Substitutions in a helical minibinder against a Verrucomicrobiales CYTH domain-containing protein

The starting design was an 83-residue minibinder that laid two helices against a CYTH domain-containing protein from Verrucomicrobiales. All structures and binding effects described here were predicted by computation, not measured.

Starting design: NSLEQQMEQMKKMYNDNMDIAELYEEMMVGVKAVIDKLKYQIKHGAKGKTRAELEKELREYQELYDRLERRLAQTRAKIEALQ

Target, possibly one domain of the full protein: MPSSLPPLQLRFFCEEPFKGFARIEGIATIEETGVTFEYAMTGSVGTTPKGSVRKHLSFDDIASIELRKHWLSASRFRFRAKSLKAIDSYPTTDPSVFEIEVAQESRTDKPAFAQALRAAFERHLASSSASIMS

Here is the predicted structure of the unmutated complex.
């Protein structure tokens, strides 16, 4: 039987926009068209994650993707949107940026995920530029 | 997907959005309490914090409250659409 393939997925969390009143935890999946975030929310103390939310952020709506390393906290992927409307339902502090933190379980997967994410985004940009030049 | 699978997916979506709306409502109660405390502290002073620090915190929590209010409205609209 084949071994499991390297995942195009990353476990993430996001809590800063909620200032301690909630956190989301979930999985980010790289697709050809963008990134799919599937997550659940927990409230302030001791609650079980409940509900699932599935959101897809199209590469067409992404202006840039940045991986930020932090000396005291988890690394973060920052998805800067081309318009505020594209991420108006996402938990954000900066209304133009959706930011996720890499979960401890995915720390070893981070380099491969970052490389795959950059490759997918660059393929999308190249495809769009080729269409314009034709 | 079969019709059965589509109906089950819609039921899950409805229930998930109901749970999320309840969570937003609970969060807004807590955030409002912090806002009220900050307003009191600005009016009467607080040991160890300047007025500028308190006003910055108040803006941040007010912005959070406003975001939660918008998200709650969006969630309620989804719930209504799924009825």
């Amino acid at each position: 039987m084949p071994s499991s393939l390297p995942p195009l997925q990353l476990r993430f969390f996001c809590e800063e926009p909620f200032k301690g009143f909630a956190r989301i935890e979930g999985i980010a999946t790289i697709e050809e068209t963008g990134v799919t975030f599937e997550y659940a929310m927990t409230g302030s103390v001791g609650t079980t994650p409940k509900g699932s939310v599935r959101k897809h952020l199209s590469f067409d709506d992404i202006a840039s993707i940045e991986l930020r390393k932090h000396w005291l906290s988890a690394s973060r992927f920052r998805f800067r949107a081309k318009s505020l409307k594209a991420i108006d339902s996402y938990p954000t502090t900066d209304p133009s940026v959706f930011e996720i933190e890499v979960a401890q379980e995915s720390r070893t997967d981070k380099p491969a995920f970052a490389q795959a994410l950059r490759a997918a985004f660059e393929r999308h940009l190249a495809s769009s530029s080729a269409s314009i030049m034709s | 997907n079969s019709l059965e699978q589509q109906m089950e997916q819609m039921k899950k979506m409805y229930n998930d959005n109901m749970d999320i709306a309840e969570l937003y409502e609970e969060m807004m109660v807590g955030v409002k309490a912090v806002i009220d405390k900050l307003k009191y502290q600005i009016k009467h002073g607080a040991k160890g914090k300047t007025r500028a620090e308190l006003e910055k915190e108040l803006r941040e929590y007010q912005e959070l409250y406003d975001r939660l209010e918008r998200r709650l409205a969006q969630t309620r609209a989804k719930i209504e659409a799924l009825q």

On binder helix 1, Asp16 rested on target Gly51, Leu23 and Tyr24 on the target strand residue Met41, and Met27 and Val31 on target Phe21. On helix 2, Glu60, Tyr61 and Leu64 gathered around target Lys19, while Arg67 and Arg71 hydrogen-bonded to the target backbone. Each mutant was made from, and compared with, the best design so far, termed the reference. Residues belong to the binder unless marked as the target's.

1. Gly30 to His and Val31 to Met altered helix 1 where the glycine grazed target Phe21 and the valine lay against it. Per the model, the pair probably lowered affinity sharply, and the starting design remained the reference. No reliable binding pose emerged, perhaps because two larger side chains crowded the target ring.

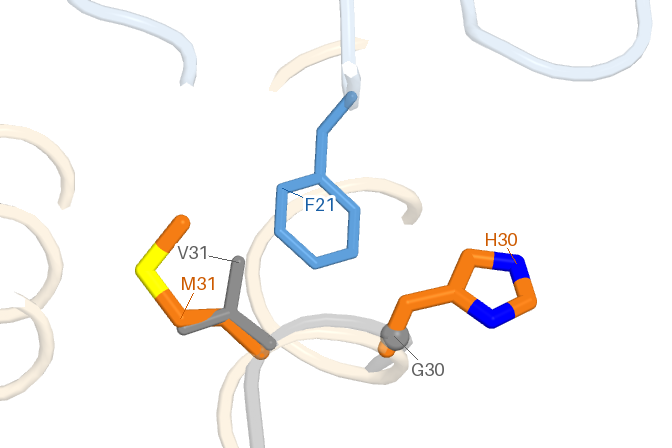
Gly30 to His and Val31 to Met beside target Phe21, with old side chains gray, new ones orange and target residues blue. Here and below, any dashes link polar atoms that lie close in one sampled model; only those that persist from model to model count as bonds in the text.

2. Asp19 to Val, Glu22 to Lys and Met27 to Tyr came together. Both acids had brushed the target loop at Lys50, while Met27 contacted target Phe18, Phe21 and Ala22. The predicted affinity trailed that of the reference by a wide margin. The binder could not be placed with confidence; a rigid tyrosine may have fitted poorly where flexible methionine had lain.

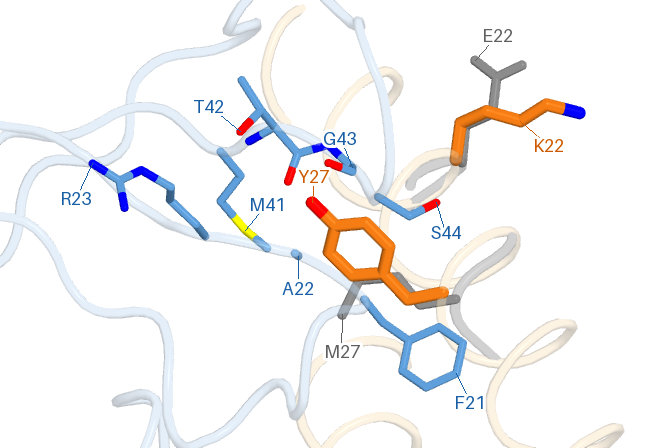
Met27 to Tyr and Glu22 to Lys, overlaid on the reference pose near target Phe21, Ala22 and Met41.

3. Val34 to Arg, Tyr61 to Phe and Leu64 to Arg replaced residues that, respectively, skimmed target Phe21, met target Lys19, and spanned target Phe18 and Lys19. The computed consequence for complex formation was a large loss. No dependable pose remained, possibly because the arginines brought positive charge to a hydrophobic patch already bordered by a lysine.

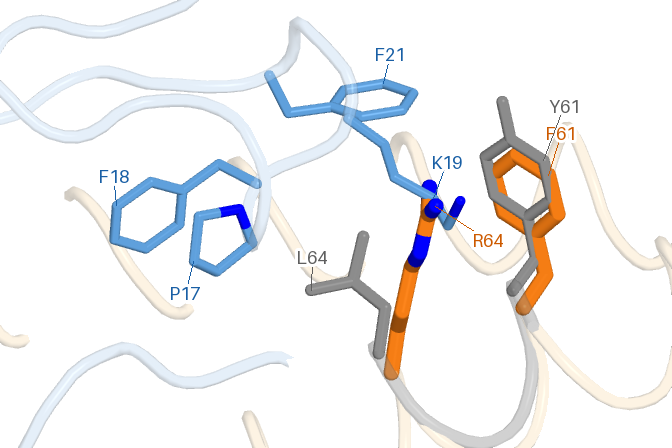
Leu64 to Arg and Tyr61 to Phe, overlaid on the reference pose near target Phe18, Lys19 and Phe21.

4. Val31 to Leu and Leu64 to Met exchanged hydrophobic residues, the first facing target Phe21 and the second target Phe18 and Lys19. According to the model, affinity probably fell steeply. The binding geometry became uncertain, suggesting that shape mattered as well as hydrophobicity at one or both positions.

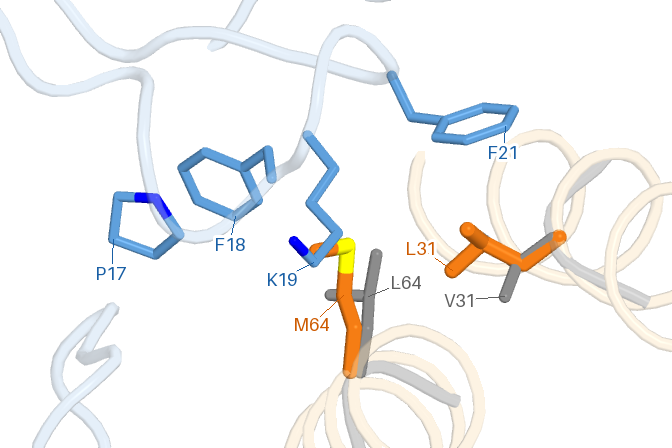
Leu64 to Met and Val31 to Leu, overlaid on the reference pose near target Phe18, Lys19 and Phe21.

5. Glu60 to Arg changed the salt-bridge partner of target Lys19, and Leu64 to Ile changed the residue against target Phe18 and Lys19. The expected affinity fell far short of the reference's. No convincing complex was found. Charge repulsion was a plausible cause, as was isoleucine's branching nearer the backbone.

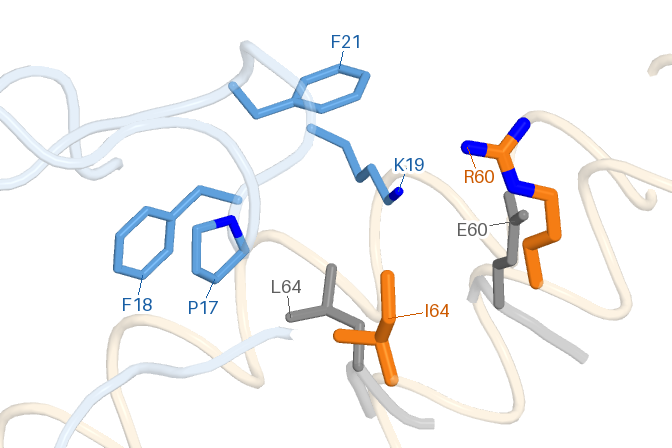
Leu64 to Ile and Glu60 to Arg, with target Pro17, Phe18, Lys19 and Phe21.

6. Arg67 to Gln and Gln74 to Lys lay on helix 2, where Arg67 had hydrogen-bonded to the backbone of target Pro17 and Thr92, and Gln74 had grazed target Asp88 and Ser89. The predicted result for binding was a gain, and this mutant became the reference. Gln67 only brushed target Phe18 and Thr92, and Lys74 target Asp88, but Leu68 now met target Phe18 and Arg71 added a hydrogen bond to the backbone of target Ser89. The shorter glutamine may have let the helix settle, or the lysine may have been attracted to the aspartate; the two effects were not separated.

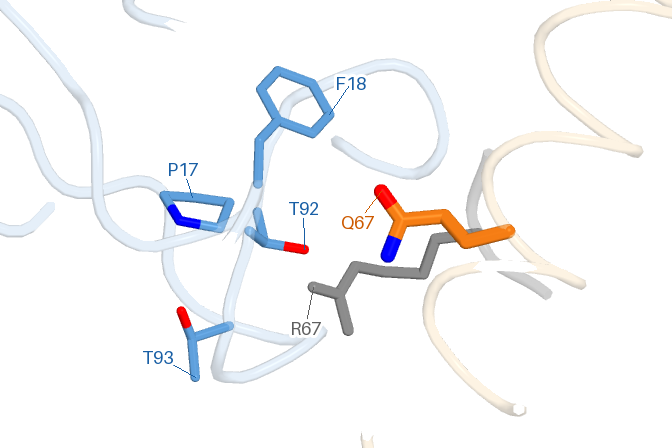
Arg67 to Gln, with target Pro17, Phe18, Thr92 and Thr93.

7. Asp16 to Ser, Ile20 to Tyr and Leu23 to Val ran along helix 1. The aspartate had touched target Gly51 and Ser52, the isoleucine target Gly51, and the leucine target Met41. Per the model, the set probably lowered affinity, and it was not kept. Ser16 hydrogen-bonded to the backbone of target Ser52, Tyr20 reached target Met41, Gly51 and Val53, and Val23 still met target Met41. These contacts did not explain the decline.

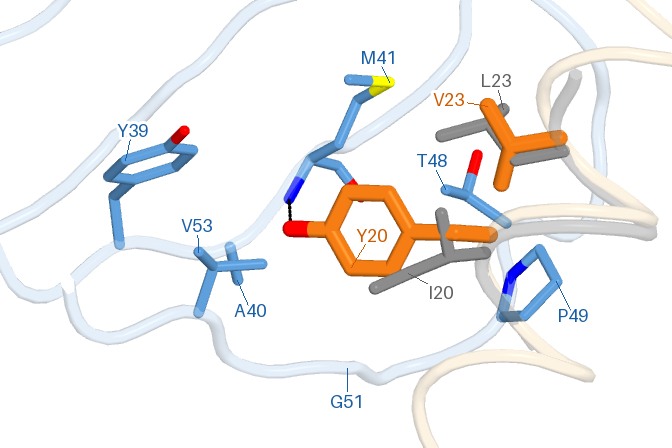
Ile20 to Tyr and Leu23 to Val, with target Met41, Gly51 and Val53.

8. Val31 to Ala, Arg51 to Lys and Arg71 to Phe were combined. Val31 had lain against target Phe21, Arg51 had no consistent partner, and Arg71 had hydrogen-bonded to the backbone of target Ser89 and Tyr90. The predicted affinity far exceeded that of the reference, and all three substitutions were carried forward. Phe71 nestled against target Phe18, Ser89, Tyr90 and Pro91, Ala31 retained target Phe21, and Lys51 stayed unengaged. Leu64 also reached target Phe21, while Gln67 and Arg70 hydrogen-bonded to the backbone of target Thr92 and Asp88, respectively. The new ring plausibly filled a nonpolar niche between target helix and loop, and the smaller alanine may have allowed a closer approach, although neither was tested alone.

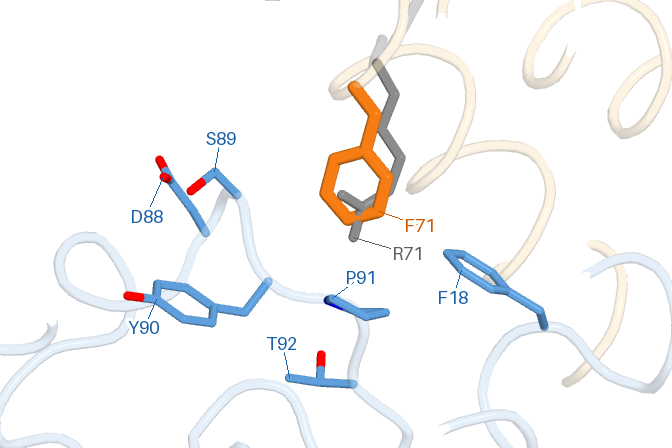
Arg71 to Phe, with target Phe18 and the target loop from Asp88 through Thr92.

9. Asp16 to Ser, Val34 to Phe and Glu60 to Lys involved, in turn, a contact with target Gly51, a glancing contact with target Phe21 and the salt bridge to target Lys19. The modelled effect on complex formation was a heavy loss against the new reference. The pose was unresolved. As in mutant 5, a positive charge facing target Lys19 was suspect, though bulk at position 34 could have contributed.

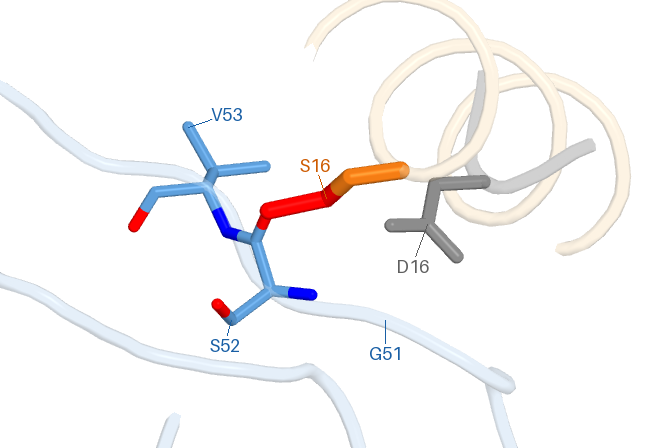
Asp16 to Ser, with target Gly51, Ser52 and Val53.

10. Tyr24 to Leu changed a neighbor of target Met41, and Leu64 to Ile a residue touching target Phe18, Lys19 and Phe21. The model indicated that affinity probably dropped greatly. It offered no trustworthy pose. Either the removal of the aromatic ring or the shifted branch point could have spoiled a close fit.

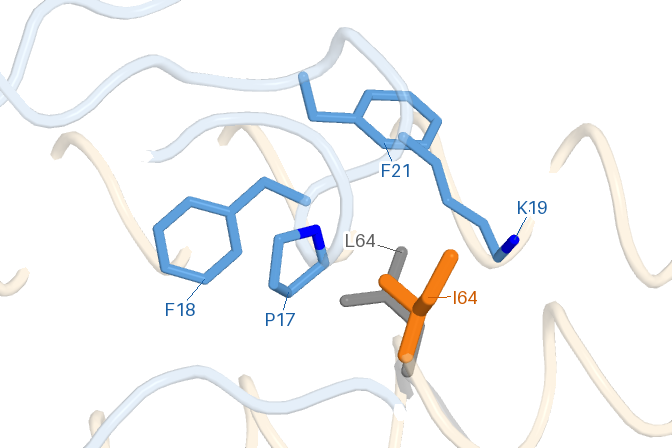
Leu64 to Ile, overlaid on the reference pose near target Phe18, Lys19 and Phe21.

11. Asp16 to Thr, Met27 to Trp and Ala31 to Val altered helix 1. Asp16 had met target Gly51, Met27 target Phe18, Phe21 and Ala22, and Ala31 target Phe21. The computed affinity lagged far behind the reference's. No settled arrangement emerged. Because earlier designs had accommodated Val31, the bulky tryptophan seemed a likelier cause, echoing the tyrosine of mutant 2.

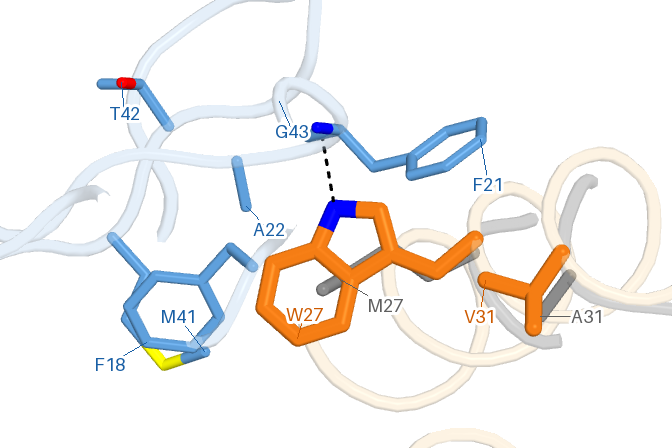
Met27 to Trp and Ala31 to Val, with target Phe18, Phe21, Ala22 and Met41.

12. Ala31 to Leu and Leu64 to Tyr enlarged two residues that shared target Phe21, the latter also touching target Phe18 and Lys19. The predicted consequence for binding was a severe loss. The binder's placement was uncertain, consistent with too little room around the target phenylalanines.

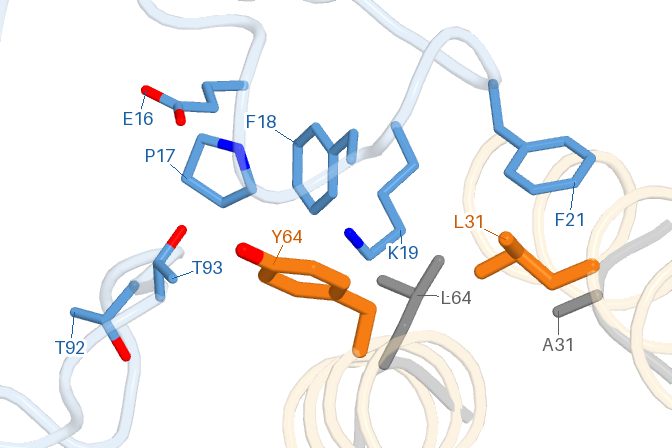
Leu64 to Tyr and Ala31 to Leu, overlaid on the reference pose near target Phe18, Lys19 and Phe21.

13. Tyr61 to Phe and Gln67 to Tyr changed helix 2, where Tyr61 had leaned on target Lys19 and Phe21 and Gln67 had hydrogen-bonded to the backbone of target Thr92. Per the model, the pair probably weakened binding drastically. No credible pose was obtained. A ring at position 67 may not have fitted where flexible arginine and glutamine had, though the missing hydroxyl at position 61 could also have mattered.

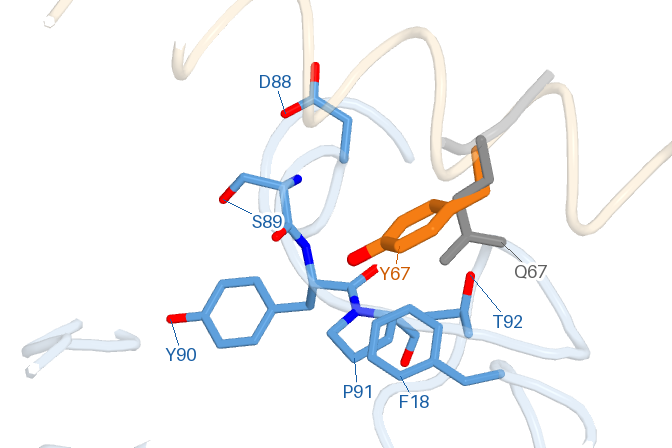
Gln67 to Tyr, overlaid on the reference pose near target Phe18, Pro91 and Thr92.

14. Tyr24 to Met and Ala31 to Met replaced residues facing target Met41 and Phe21, respectively. The expected affinity lay far below that of the reference. New contacts could not be assigned reliably. Crowding at position 31 would fit mutants 1, 4 and 12, while a need for the Tyr24 ring would fit mutant 10.

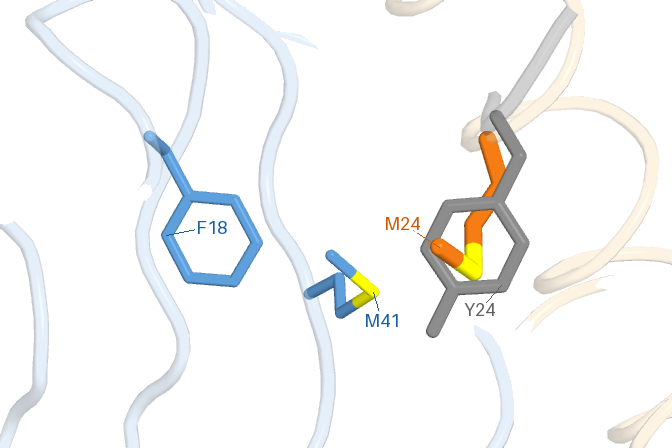
Tyr24 to Met, with target Phe18 and Met41.

15. Asp16 to Asn changed a contact with target Gly51, and Phe71 to Leu the ring lying on target Phe18, Ser89, Tyr90 and Pro91. The computed outcome for complex formation was a loss. Asn16 added a hydrogen bond to the backbone of target Ser52, Ile20 met target Met41, and Glu22 and Glu26 formed salt bridges with target Lys50. However, Leu71 held only target Phe18 and Ser89, and Arg70 lost its bond to target Asp88. The gains on helix 1 apparently did not offset thinner coverage of this target loop.

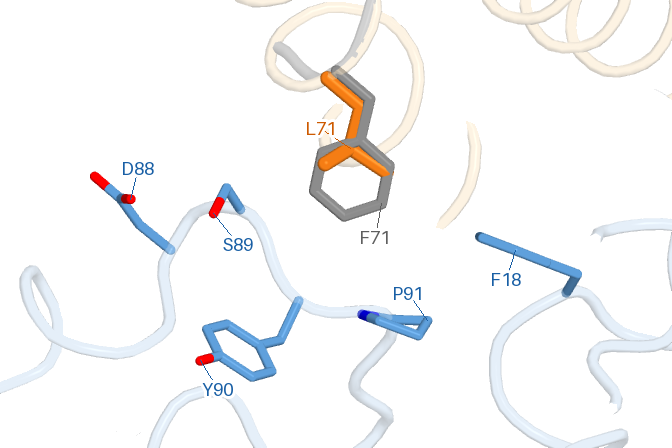
Phe71 to Leu, with target Phe18, Ser89, Tyr90 and Pro91.

16. Leu23 to Arg, Tyr61 to Arg and Lys74 to Phe came next. Leu23 had touched target Met41, Tyr61 target Lys19 and Phe21, and Lys74 had formed a salt bridge with target Asp88. In the model, affinity probably declined steeply. No firm pose was found, perhaps because charges entered packing sites while an ion pair was removed.

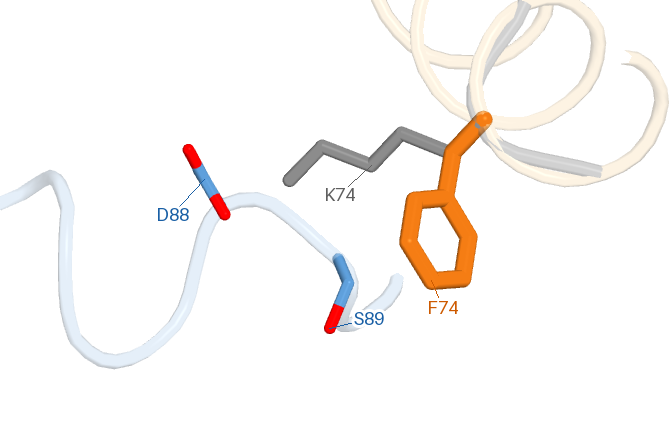
Lys74 to Phe, overlaid on the reference pose near target Asp88 and Ser89.

17. Asp16 to Asn, Ala31 to Val and Phe71 to Gln changed the residues on target Gly51, on target Phe21 and in the niche beside target Phe18. The predicted affinity trailed that of the reference. Asn16 again bonded to the backbone of target Ser52, Val31 and Val34 met target Phe21, and Gln71 touched target Ser89 and hydrogen-bonded to the backbone of target Asp88. Meanwhile, Leu64 lost target Phe21, Leu68 lost target Phe18, and Arg70 lost its bond to target Asp88. The new polar contacts seemed a poor exchange for hydrophobic packing along helix 2.

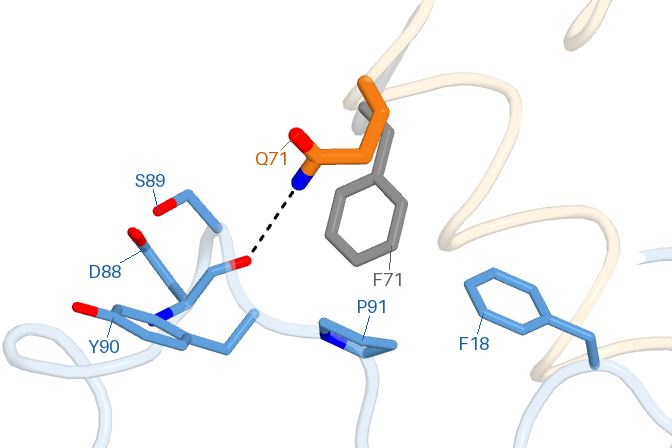
Phe71 to Gln, with target Phe18, Asp88, Ser89 and Pro91.

18. Asp16 to Leu, Tyr24 to Met and Leu64 to Arg replaced contacts with target Gly51, with target Met41, and with target Phe18, Lys19 and Phe21, respectively. The modelled consequence for binding was a large loss. The complex was poorly defined. As in mutant 3, arginine was probably ill suited to position 64, though the other substitutions may have shared responsibility.

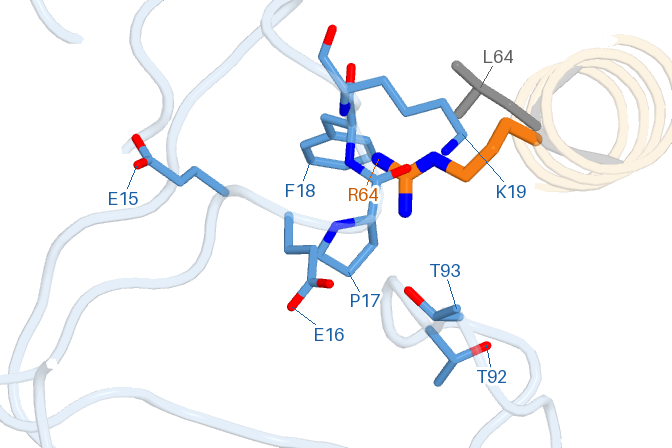
Leu64 to Arg, overlaid on the reference pose near target Pro17, Phe18 and Lys19.

The best design overall was mutant 8, predicted to bind far better than the start and with a confidently modelled interface. It carried Val31 to Ala, Arg51 to Lys, Arg67 to Gln, Arg71 to Phe and Gln74 to Lys.

Final design: NSLEQQMEQMKKMYNDNMDIAELYEEMMVGAKAVIDKLKYQIKHGAKGKTKAELEKELREYQELYDQLERFLAKTRAKIEALQ

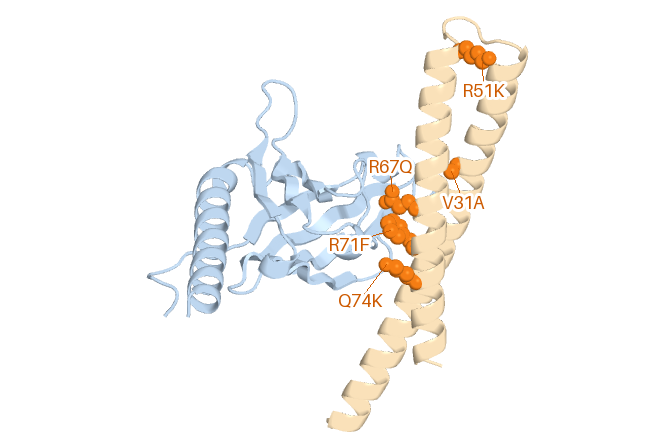
The whole final complex, with the target pale blue, the binder pale orange and side chains differing from the start as orange spheres.

The predictions favored a closely fitted hydrophobic surface around target Phe18 and Phe21: flexible Met27, small Ala31, aromatic Tyr61, Leu64 and Leu68, and a phenyl ring at position 71 that also covered the target loop through Pro91. Leu23 and Tyr24 covered target Met41, while Asp16 and Ile20 rested on target Gly51. At the rim, the favored design paired Glu60 with target Lys19 and Lys74 with target Asp88, and offered Gln67 and Arg70 as hydrogen-bond partners for the target backbone.

The predictions disfavored mutants with aromatic rings at position 27, leucine or methionine at 31, positive charge at 60, leucine or glutamine in place of Phe71, or any tested replacement of Tyr24, Tyr61 or Leu64. Because substitutions always came in groups, these individual preferences remained inferences. Extra peripheral hydrogen bonds and salt bridges did not preserve predicted affinity when the central packing was reduced.